A helix surface that mixes charged and greasy side chains poses a double problem: a binder has to cover the hydrocarbon while leaving the charges with partners or access to water. The site on bacterial phosphoribosyl-AMP cyclohydrolase was of this kind, with lysine, arginine and glutamate lying beside leucine and phenylalanine. The binder was a nanobody, numbered here sequentially along its chain. All structures and rankings were computed, with no affinity measurement behind them.

Target sequence: MIKIDWKKQGGLLPAIAQDVETKEVLMLAYVNKDALRLSFETGYAHYYSRSRDQLWKKGETSGHLQKIVSVFLDCDGDTILYLVNQTGAACHTGERTCFFTRLEDVGESDT

Starting nanobody: QVQLQESGGGLVQAGGSLRLSCAASGNIRSREYMGWYRQAPGKEREFVAAIMLGGLTFYADSVKGRFTISRDNAKNTVYLQMNSLKPEDTAVYYCASAFPSYWGQGTQVTVSS

This is the structural model for those sequences.
């Protein structure tokens, strides 16, 4: 029986948000147990920010909420998938997804 | 609509135990997440424990190891076993469903020192 593996650093799991209709991968962030509980309690995706040491509800300020349709655990029990109805842009840049830069286009080698 | 009824509260000595029950009826989807919350006088309501339909559980740090949440889906009932009770556990305990939120009327738990 697969169980949630809370052994990750700080009790955090990566959480992927995927658009239920378009199937686009919208973003990756992290959850602790409290964020996951709030996601179930409210029906909207919540995450945990280590840099700010706080929970956050995605889209609370912008209105670009992620309404949860389903929540999945991966086969190793260490990654969460939020299948969501995404209102507006998932990325703070205004892009629909946070994955809009191809890595081969990234310049830089400091040598 | 969901209807929730708590029972099992009372007066108990510190170190003692109580078992709370929450009988639920109505919309089954609203009962996928069932939680216990508590409110002490002069304080805001706080999360205690929650359980998903499939048995996944969540606990506030202050009750981990002392409280156990469980459910009997055939009886539509959620339980909170409270062991090693402390005076700071004194509060009105509420059962709640989520999404939308429905709340019971609460049951008083008083832990004497």
């Amino acid at each position: 029986m697969i169980k949630i593996d809370w052994k990750k650093q700080g009790g955090l799991l990566p959480a992927i948000a995927q658009d239920v209709e378009t199937k686009e991968v919208l973003m990756l962030a992290y959850v602790n147990k409290d964020a996951l509980r709030l996601s179930f309690e409210t029906g909207y995706a919540h995450y945990y920010s280590r840099s700010r040491d706080q929970l956050w509800k995605k889209g609370e300020t912008s209105g670009h909420l992620q309404k949860i349709v389903s929540v999945f655990l991966d086969c190793d029990g260490d990654t969460i998938l939020y299948l969501v109805n995404q209102t507006g842009a998932a990325c703070h840049t205004g892009e629909r997804t946070c994955f809009f830069t191809r890595l081969e286009d990234v310049g830089e080698s400091d040598t | 609509q969901v209807q929730l009824q708590e029972s099992g509260g009372g007066l108990v000595q510190a170190g003692g135990s109580l078992r709370l029950s929450c009988a639920a009826s109505g919309n089954i989807r609203s009962r996928e997440y069932m939680g216990w919350y508590r409110q002490a006088p002069g304080k805001e309501r706080e999360f205690v424990a929650a359980i998903m339909l499939g048995g996944l559980t969540f606990y506030a740090d202050s009750v981990k190891g002392r409280f156990t949440i469980s459910r009997d889906n055939a009886k539509n009932t959620v339980y909170l076993q409270m062991n090693s009770l402390k005076p700071e556990d004194t509060a009105v305990y509420y059962c709640a469903s989520a999404f939308p939120s429905y709340w019971g009327q609460g049951t008083q738990v008083t832990v004497s020192s």

At the start, the nanobody's Tyr33 in CDR1 hydrogen-bonded to the target's Arg37 and lay against Arg37, Phe40 and Glu41. From the framework, Tyr37 hydrogen-bonded to target Glu41 and Phe47 rested on target Arg37, while CDR2 and CDR3 supplied further packing. Each design was built from and compared with the reference, the best design up to that point. Edited residues always belong to the nanobody.

## Design 1: positions 33, 58 and 99

Changing tyrosine 33 to lysine, phenylalanine 58 to isoleucine and phenylalanine 99 to serine ranked far lower. No reliable complex emerged. Besides Tyr33, the design gave up Phe58 in CDR2, which had covered the target's Leu36, Arg37 and Phe40, and Phe99 in CDR3, which had met target Thr42 and Gly43. Losing so much aromatic surface was a plausible cause.

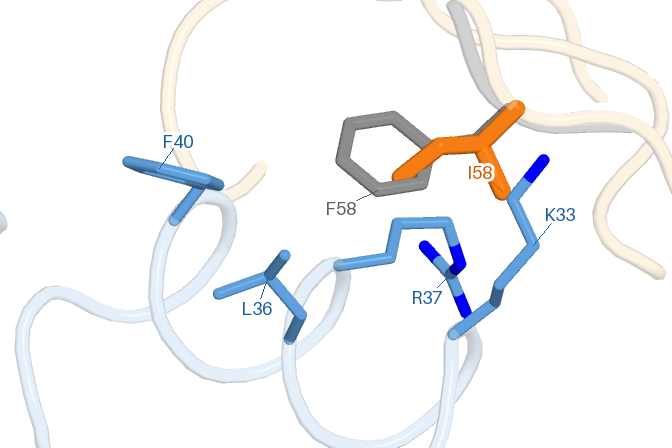
Phenylalanine 58 to isoleucine, laid onto the earlier pose near target Lys33, Leu36, Arg37 and Phe40, with the old side chain gray, the new one orange and the target blue. Each close-up shows one of several predicted models, with close polar atoms joined by dashes; a bond that most other predictions lack is treated as absent in the text.

## Design 2: positions 52 and 57

With methionine 52 to leucine and threonine 57 to aspartate, both in CDR2, the design ranked higher. Leu52 kept methionine's contact with the target's Phe40. Thr57 had only grazed target Lys33, whereas Asp57 hydrogen-bonded to it through the backbone, and its negative charge may have suited that lysine. Phe58 also gained target Lys33 while leaving Phe40. Both edits entered the reference.

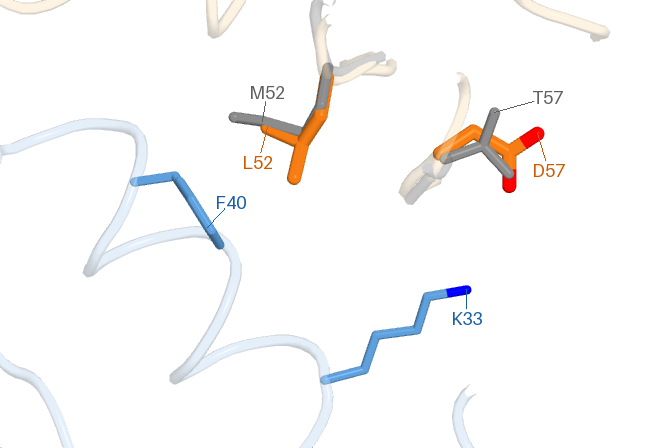
Methionine 52 to leucine and threonine 57 to aspartate, with target Lys33 and Phe40.

## Design 3: positions 33 and 57

Tyrosine 33 to glutamate, paired with aspartate 57 to proline, ranked far lower. The binding mode became uncertain. Glutamate might have paired with the target's Arg37, but it lacked tyrosine's broad ring and risked repelling target Glu41. Proline, which has no backbone NH, may have disturbed the bond to target Lys33.

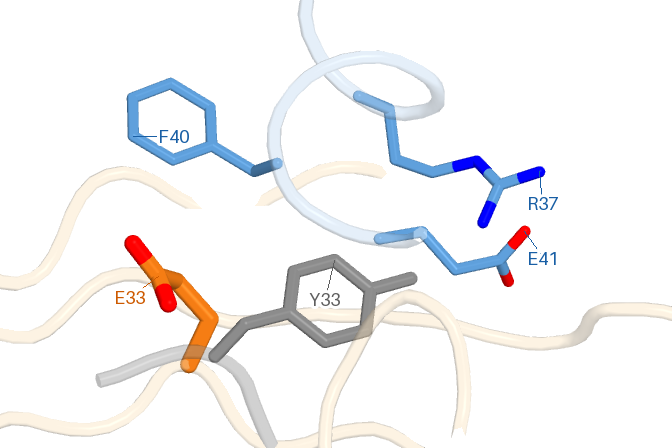
Tyrosine 33 to glutamate, laid onto the earlier pose beside target Arg37, Phe40 and Glu41.

## Design 4: positions 33, 52 and 99

A far lower rank followed tyrosine 33 to serine, leucine 52 to glycine and phenylalanine 99 to isoleucine. The nanobody could not be placed with confidence. Tyr33 and Leu52 had both covered the target's Phe40, so shrinking them probably left that ring exposed, while the aromatic contact with target Thr42 and Gly43 was also removed.

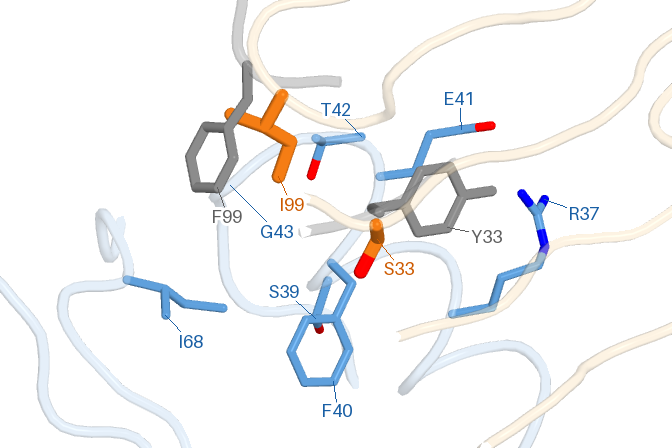
Phenylalanine 99 to isoleucine and tyrosine 33 to serine, laid onto the earlier pose around target Arg37, Phe40, Glu41 and Thr42.

## Design 5: positions 56 and 99

Leucine 56 to histidine with phenylalanine 99 to methionine ranked far lower and gave no dependable pose. Leu56, in CDR2, had merely brushed the target's Ile4 and Leu36. A polar histidine may have suited those neighbors poorly, or flexible methionine may have been a poor substitute for a flat ring against target Thr42 and Gly43.

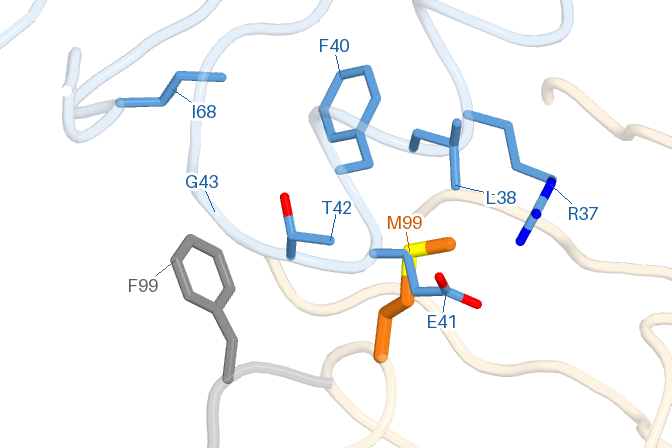
Phenylalanine 99 to methionine, laid onto the earlier pose near target Phe40, Thr42, Gly43 and Ile68.

## Design 6: positions 33, 52 and 98

The combination of tyrosine 33 to asparagine, leucine 52 to phenylalanine and alanine 98 to phenylalanine ranked far lower. Its placement was unreliable. New rings where Leu52 had met the target's Phe40, and where Ala98 in CDR3 had met Glu41, did not make up for the one removed and may have crowded the interface.

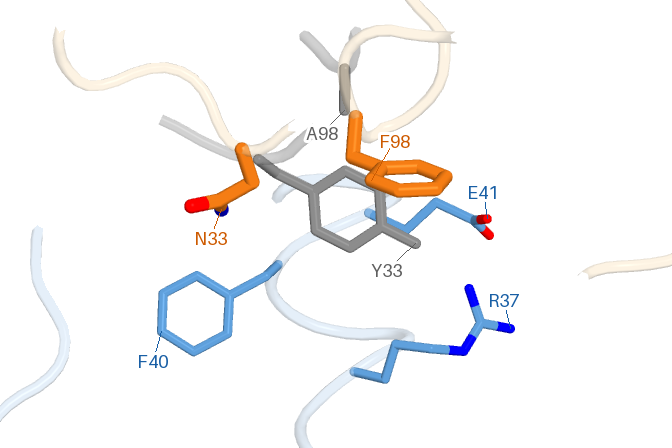
Tyrosine 33 to asparagine and alanine 98 to phenylalanine, laid onto the earlier pose by target Arg37, Phe40 and Glu41.

## Design 7: positions 32, 58 and 98

Glutamate 32 to methionine, phenylalanine 58 to tryptophan and alanine 98 to glycine together ranked higher. Trp58 retained the packing on the target's Lys33, Leu36 and Arg37 and added a hydrogen bond to the Lys33 backbone, which an indole NH can donate and phenylalanine cannot. Met32 in CDR1 came lightly against target Phe40, where glutamate had made no lasting contact, and Gly98 only skimmed Phe40 and Glu41. The new bond was a likely contributor, though untested alone. This design became the reference.

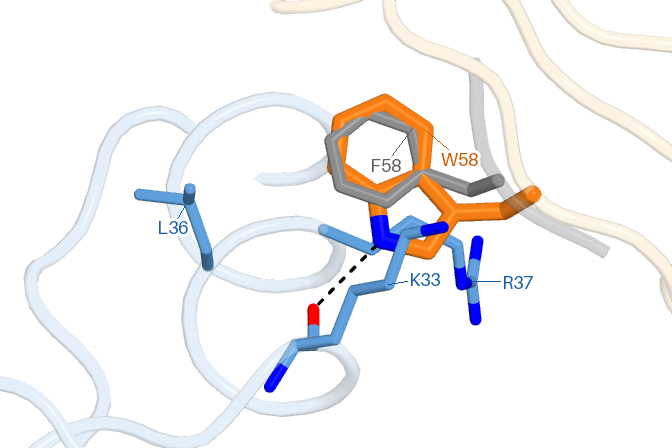
Phenylalanine 58 to tryptophan against target Lys33, Leu36 and Arg37.

## Design 8: positions 28, 57 and 58

After isoleucine 28 to proline, aspartate 57 to alanine and tryptophan 58 to phenylalanine, the design ranked far lower. Ala57 and Phe58 both let go of the target's Lys33, although the ring still covered Leu36 and Arg37. This suggested that the hydrogen bonds to that lysine mattered. Position 28 stayed off the target, but proline could have reshaped CDR1.

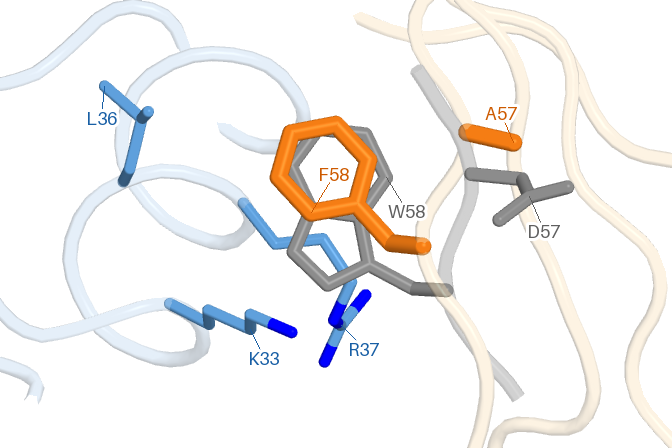
Tryptophan 58 to phenylalanine and aspartate 57 to alanine, with target Lys33, Leu36 and Arg37.

## Design 9: positions 31, 32 and 58

Arginine 31 to leucine, methionine 32 to glutamate and tryptophan 58 to tyrosine ranked far lower. No convincing complex formed. Tyrosine's hydroxyl may have been badly placed to replace tryptophan's bond to target Lys33. Yet earlier designs had docked with Glu32 and without that bond, and Arg31 had made no steady contact, so the contacts left the collapse unexplained.

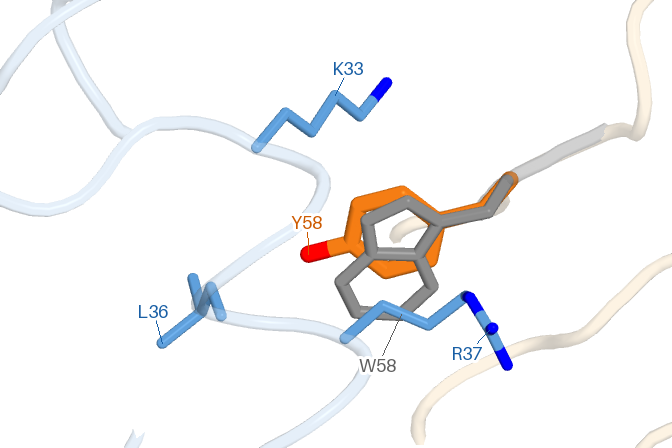
Tryptophan 58 to tyrosine, laid onto the earlier pose at target Lys33, Leu36 and Arg37.

## Design 10: positions 54, 98 and 99

Glycine 54 to phenylalanine, glycine 98 to lysine and phenylalanine 99 to tyrosine left the rank about level. Phe54 in CDR2 reached the target's Ile2, and Lys98 lay against the oppositely charged Glu41. Tyr99 preserved the contact with target Thr42 and Gly43 but lost one with Lys67. Added contacts brought no net gain, and the reference stood.

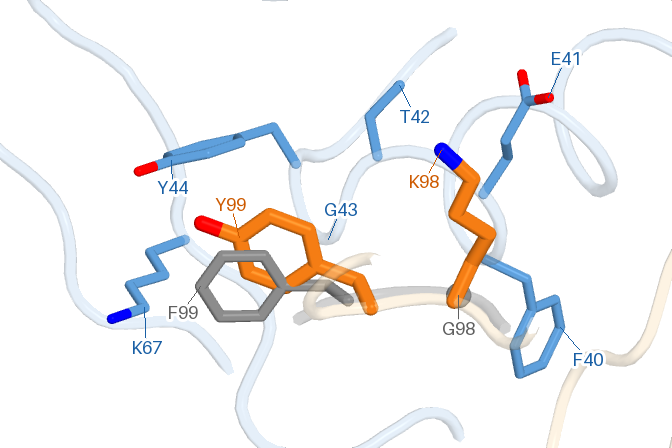
Phenylalanine 99 to tyrosine and glycine 98 to lysine, near target Glu41, Thr42, Gly43 and Lys67.

## Design 11: positions 57 and 98

Aspartate 57 to asparagine plus glycine 98 to asparagine ranked lower. The contacts did not show why: Asn57 kept the backbone bond to the target's Lys33, and Asn98 still grazed Phe40 and Glu41. Losing a negative charge near the lysine was one possibility.

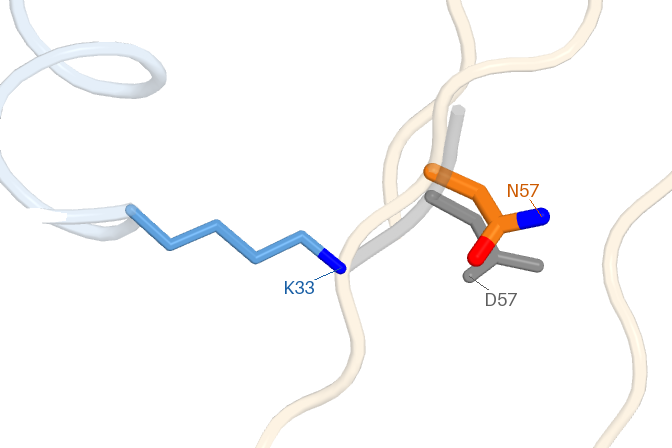
Aspartate 57 to asparagine beside target Lys33.

## Design 12: positions 32, 56 and 98

The design carrying methionine 32 to phenylalanine, leucine 56 to valine and glycine 98 to valine ranked far lower. Light touches became firmer packing: Phe32 on the target's Phe40, Val56 on Ile4 and Val98 on Glu41. Val56 no longer brushed target Lys33 or Leu36, and Phe99 traded target Lys67 for Phe40. These shifts hardly accounted for so large a drop.

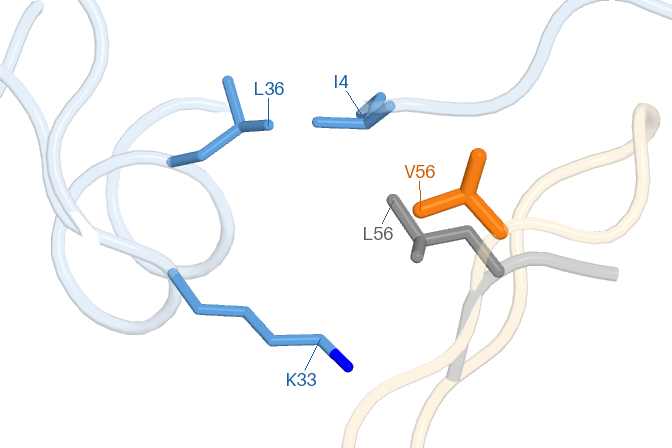
Leucine 56 to valine, with target Ile4, Lys33 and Leu36.

## Design 13: positions 29 and 52

Arginine 29 to alanine and leucine 52 to arginine ranked far lower, without a trustworthy pose. Arg29 in CDR1 had held no steady contact, so suspicion fell on position 52, where a long charged side chain replaced a compact hydrophobic partner for the target's Phe40.

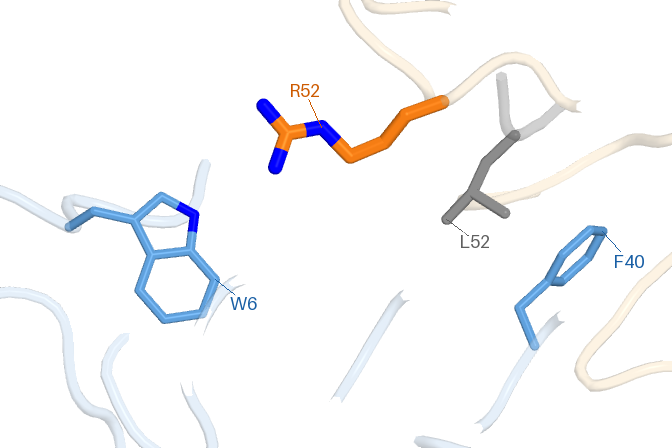
Leucine 52 to arginine near target Trp6 and Phe40.

## Design 14: positions 33, 58 and 101

For tyrosine 33 to valine, tryptophan 58 to tyrosine and serine 101 to histidine, the rank was far lower. The complex was again poorly defined. Valine could not reproduce tyrosine's hydrogen bond to the target's Arg37, and the ring on that arginine at position 58 changed too. Ser101 in CDR3 had only skirted target Glu41.

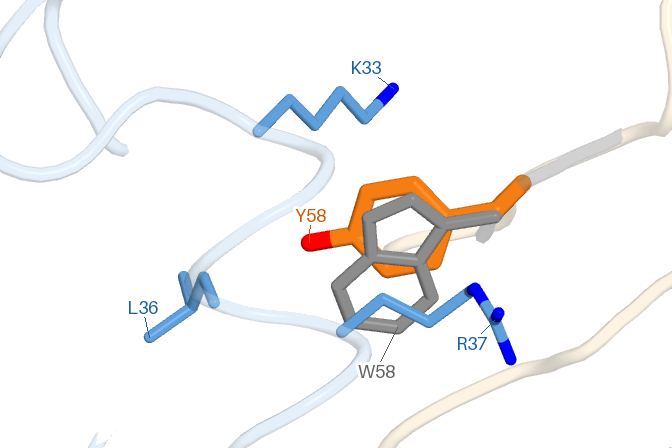
Tryptophan 58 to tyrosine, laid onto the earlier pose alongside target Lys33, Leu36 and Arg37.

## Design 15: positions 31, 56 and 100

Arginine 31 to phenylalanine, leucine 56 to methionine and proline 100 to glycine ranked higher. Met56 packed on the target's Lys33, which leucine had only brushed, while position 31 remained out of contact. In CDR3, Gly100 formed a backbone-to-backbone hydrogen bond with target Glu41, where proline had made no steady contact. Phe99 made a similar bond with target Phe40 and packed on Phe40 and Ile68, leaving Thr42 and Lys67. Removing proline freed a backbone NH and probably let the loop settle. All three edits passed into the reference.

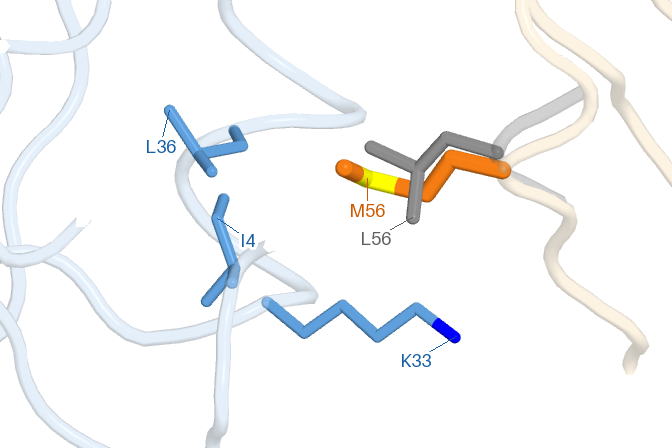
Leucine 56 to methionine among target Ile4, Lys33 and Leu36.

## Design 16: positions 58, 98 and 99

Tryptophan 58 to histidine, glycine 98 to arginine and phenylalanine 99 to isoleucine ranked far lower. No pose was credible. Histidine offered less surface to the target's Lys33, Leu36 and Arg37, and branched isoleucine may have fitted poorly among Phe40, Gly43 and Ile68. Lysine had been tolerated at 98 earlier, so positive charge there was not an obvious culprit.

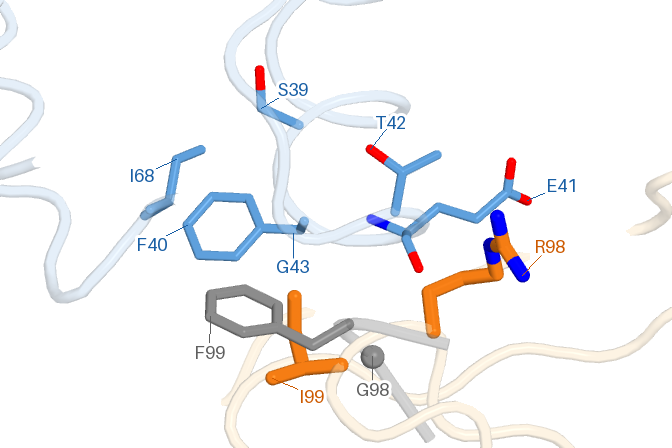
Phenylalanine 99 to isoleucine and glycine 98 to arginine, laid onto the earlier pose near target Phe40, Glu41, Gly43 and Ile68.

## Design 17: positions 52 and 99

Leucine 52 to histidine with phenylalanine 99 to tryptophan ranked far lower, and the docking was doubtful. Both original residues had pressed on the target's Phe40. Histidine may have been too polar there, or tryptophan too large for the space beside target Gly43 and Ile68.

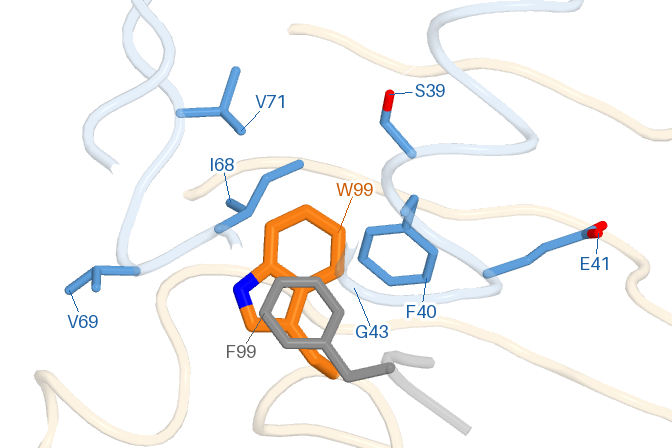
Phenylalanine 99 to tryptophan, with target Phe40, Glu41, Gly43 and Ile68.

## Design 18: positions 31, 58 and 100

A lower rank resulted from phenylalanine 31 to leucine, tryptophan 58 to phenylalanine and glycine 100 to proline. Phe58 lost the hydrogen bond to the target's Lys33 and the contact with Leu36, and Met56 slipped off Lys33. The backbone bonds from Gly100 to target Glu41 and from Phe99 to target Phe40 also vanished, consistent with proline restricting CDR3. Position 31 still made no steady contact.

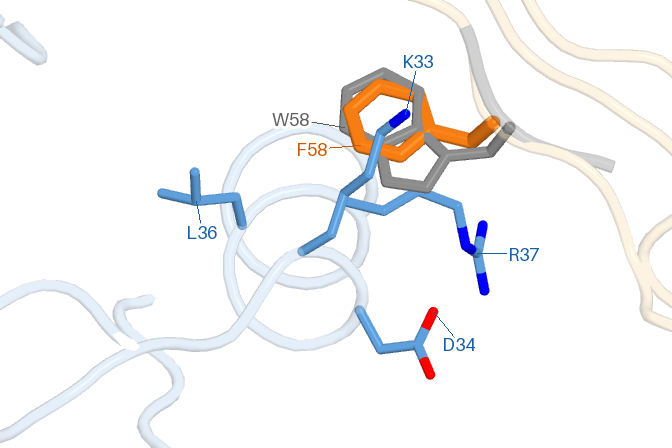
Tryptophan 58 to phenylalanine by target Lys33, Asp34, Leu36 and Arg37.

## What the predictions favored

Design 15 was the best overall and ranked far higher than the start, with a confidently predicted interface. It carried Phe31, Met32, Leu52, Met56, Asp57, Trp58, Gly98 and Gly100 as its changes.

Final nanobody: QVQLQESGGGLVQAGGSLRLSCAASGNIRSFMYMGWYRQAPGKEREFVAAILLGGMDWYADSVKGRFTISRDNAKNTVYLQMNSLKPEDTAVYYCASGFGSYWGQGTQVTVSS

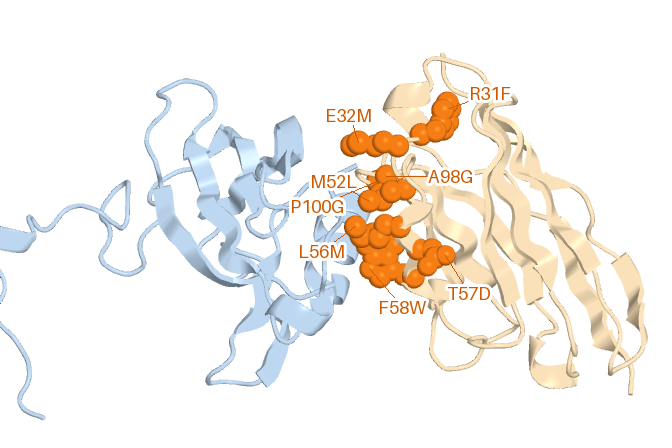
The final complex, with the target pale blue, the nanobody pale orange and side chains that differ from the start as orange spheres.

Because edits always came in groups, each preference was an inference. Over the target's Arg37, Phe40 and Glu41, the predictions favored a ring that could also hydrogen-bond, the nanobody's Tyr33, supported by the unedited Tyr37 and Phe47. Target Phe40 suited medium-sized hydrophobic partners, Leu52 and Met32. Around target Lys33, they favored Trp58 for packing and hydrogen bonding, with acidic Asp57 and flexible Met56 alongside. In CDR3 they favored Phe99 against target Phe40, Gly43 and Ile68, followed by a glycine whose backbone could pair with target Glu41.

The changes to avoid, on these predictions, were replacing Tyr33, putting glycine or a polar or aromatic residue at 52, shrinking Trp58, placing a nonaromatic residue or tryptophan at 99, and returning proline to 100. Extra packing alone did not reliably help, whereas every design that ranked higher had added a hydrogen bond involving backbone atoms.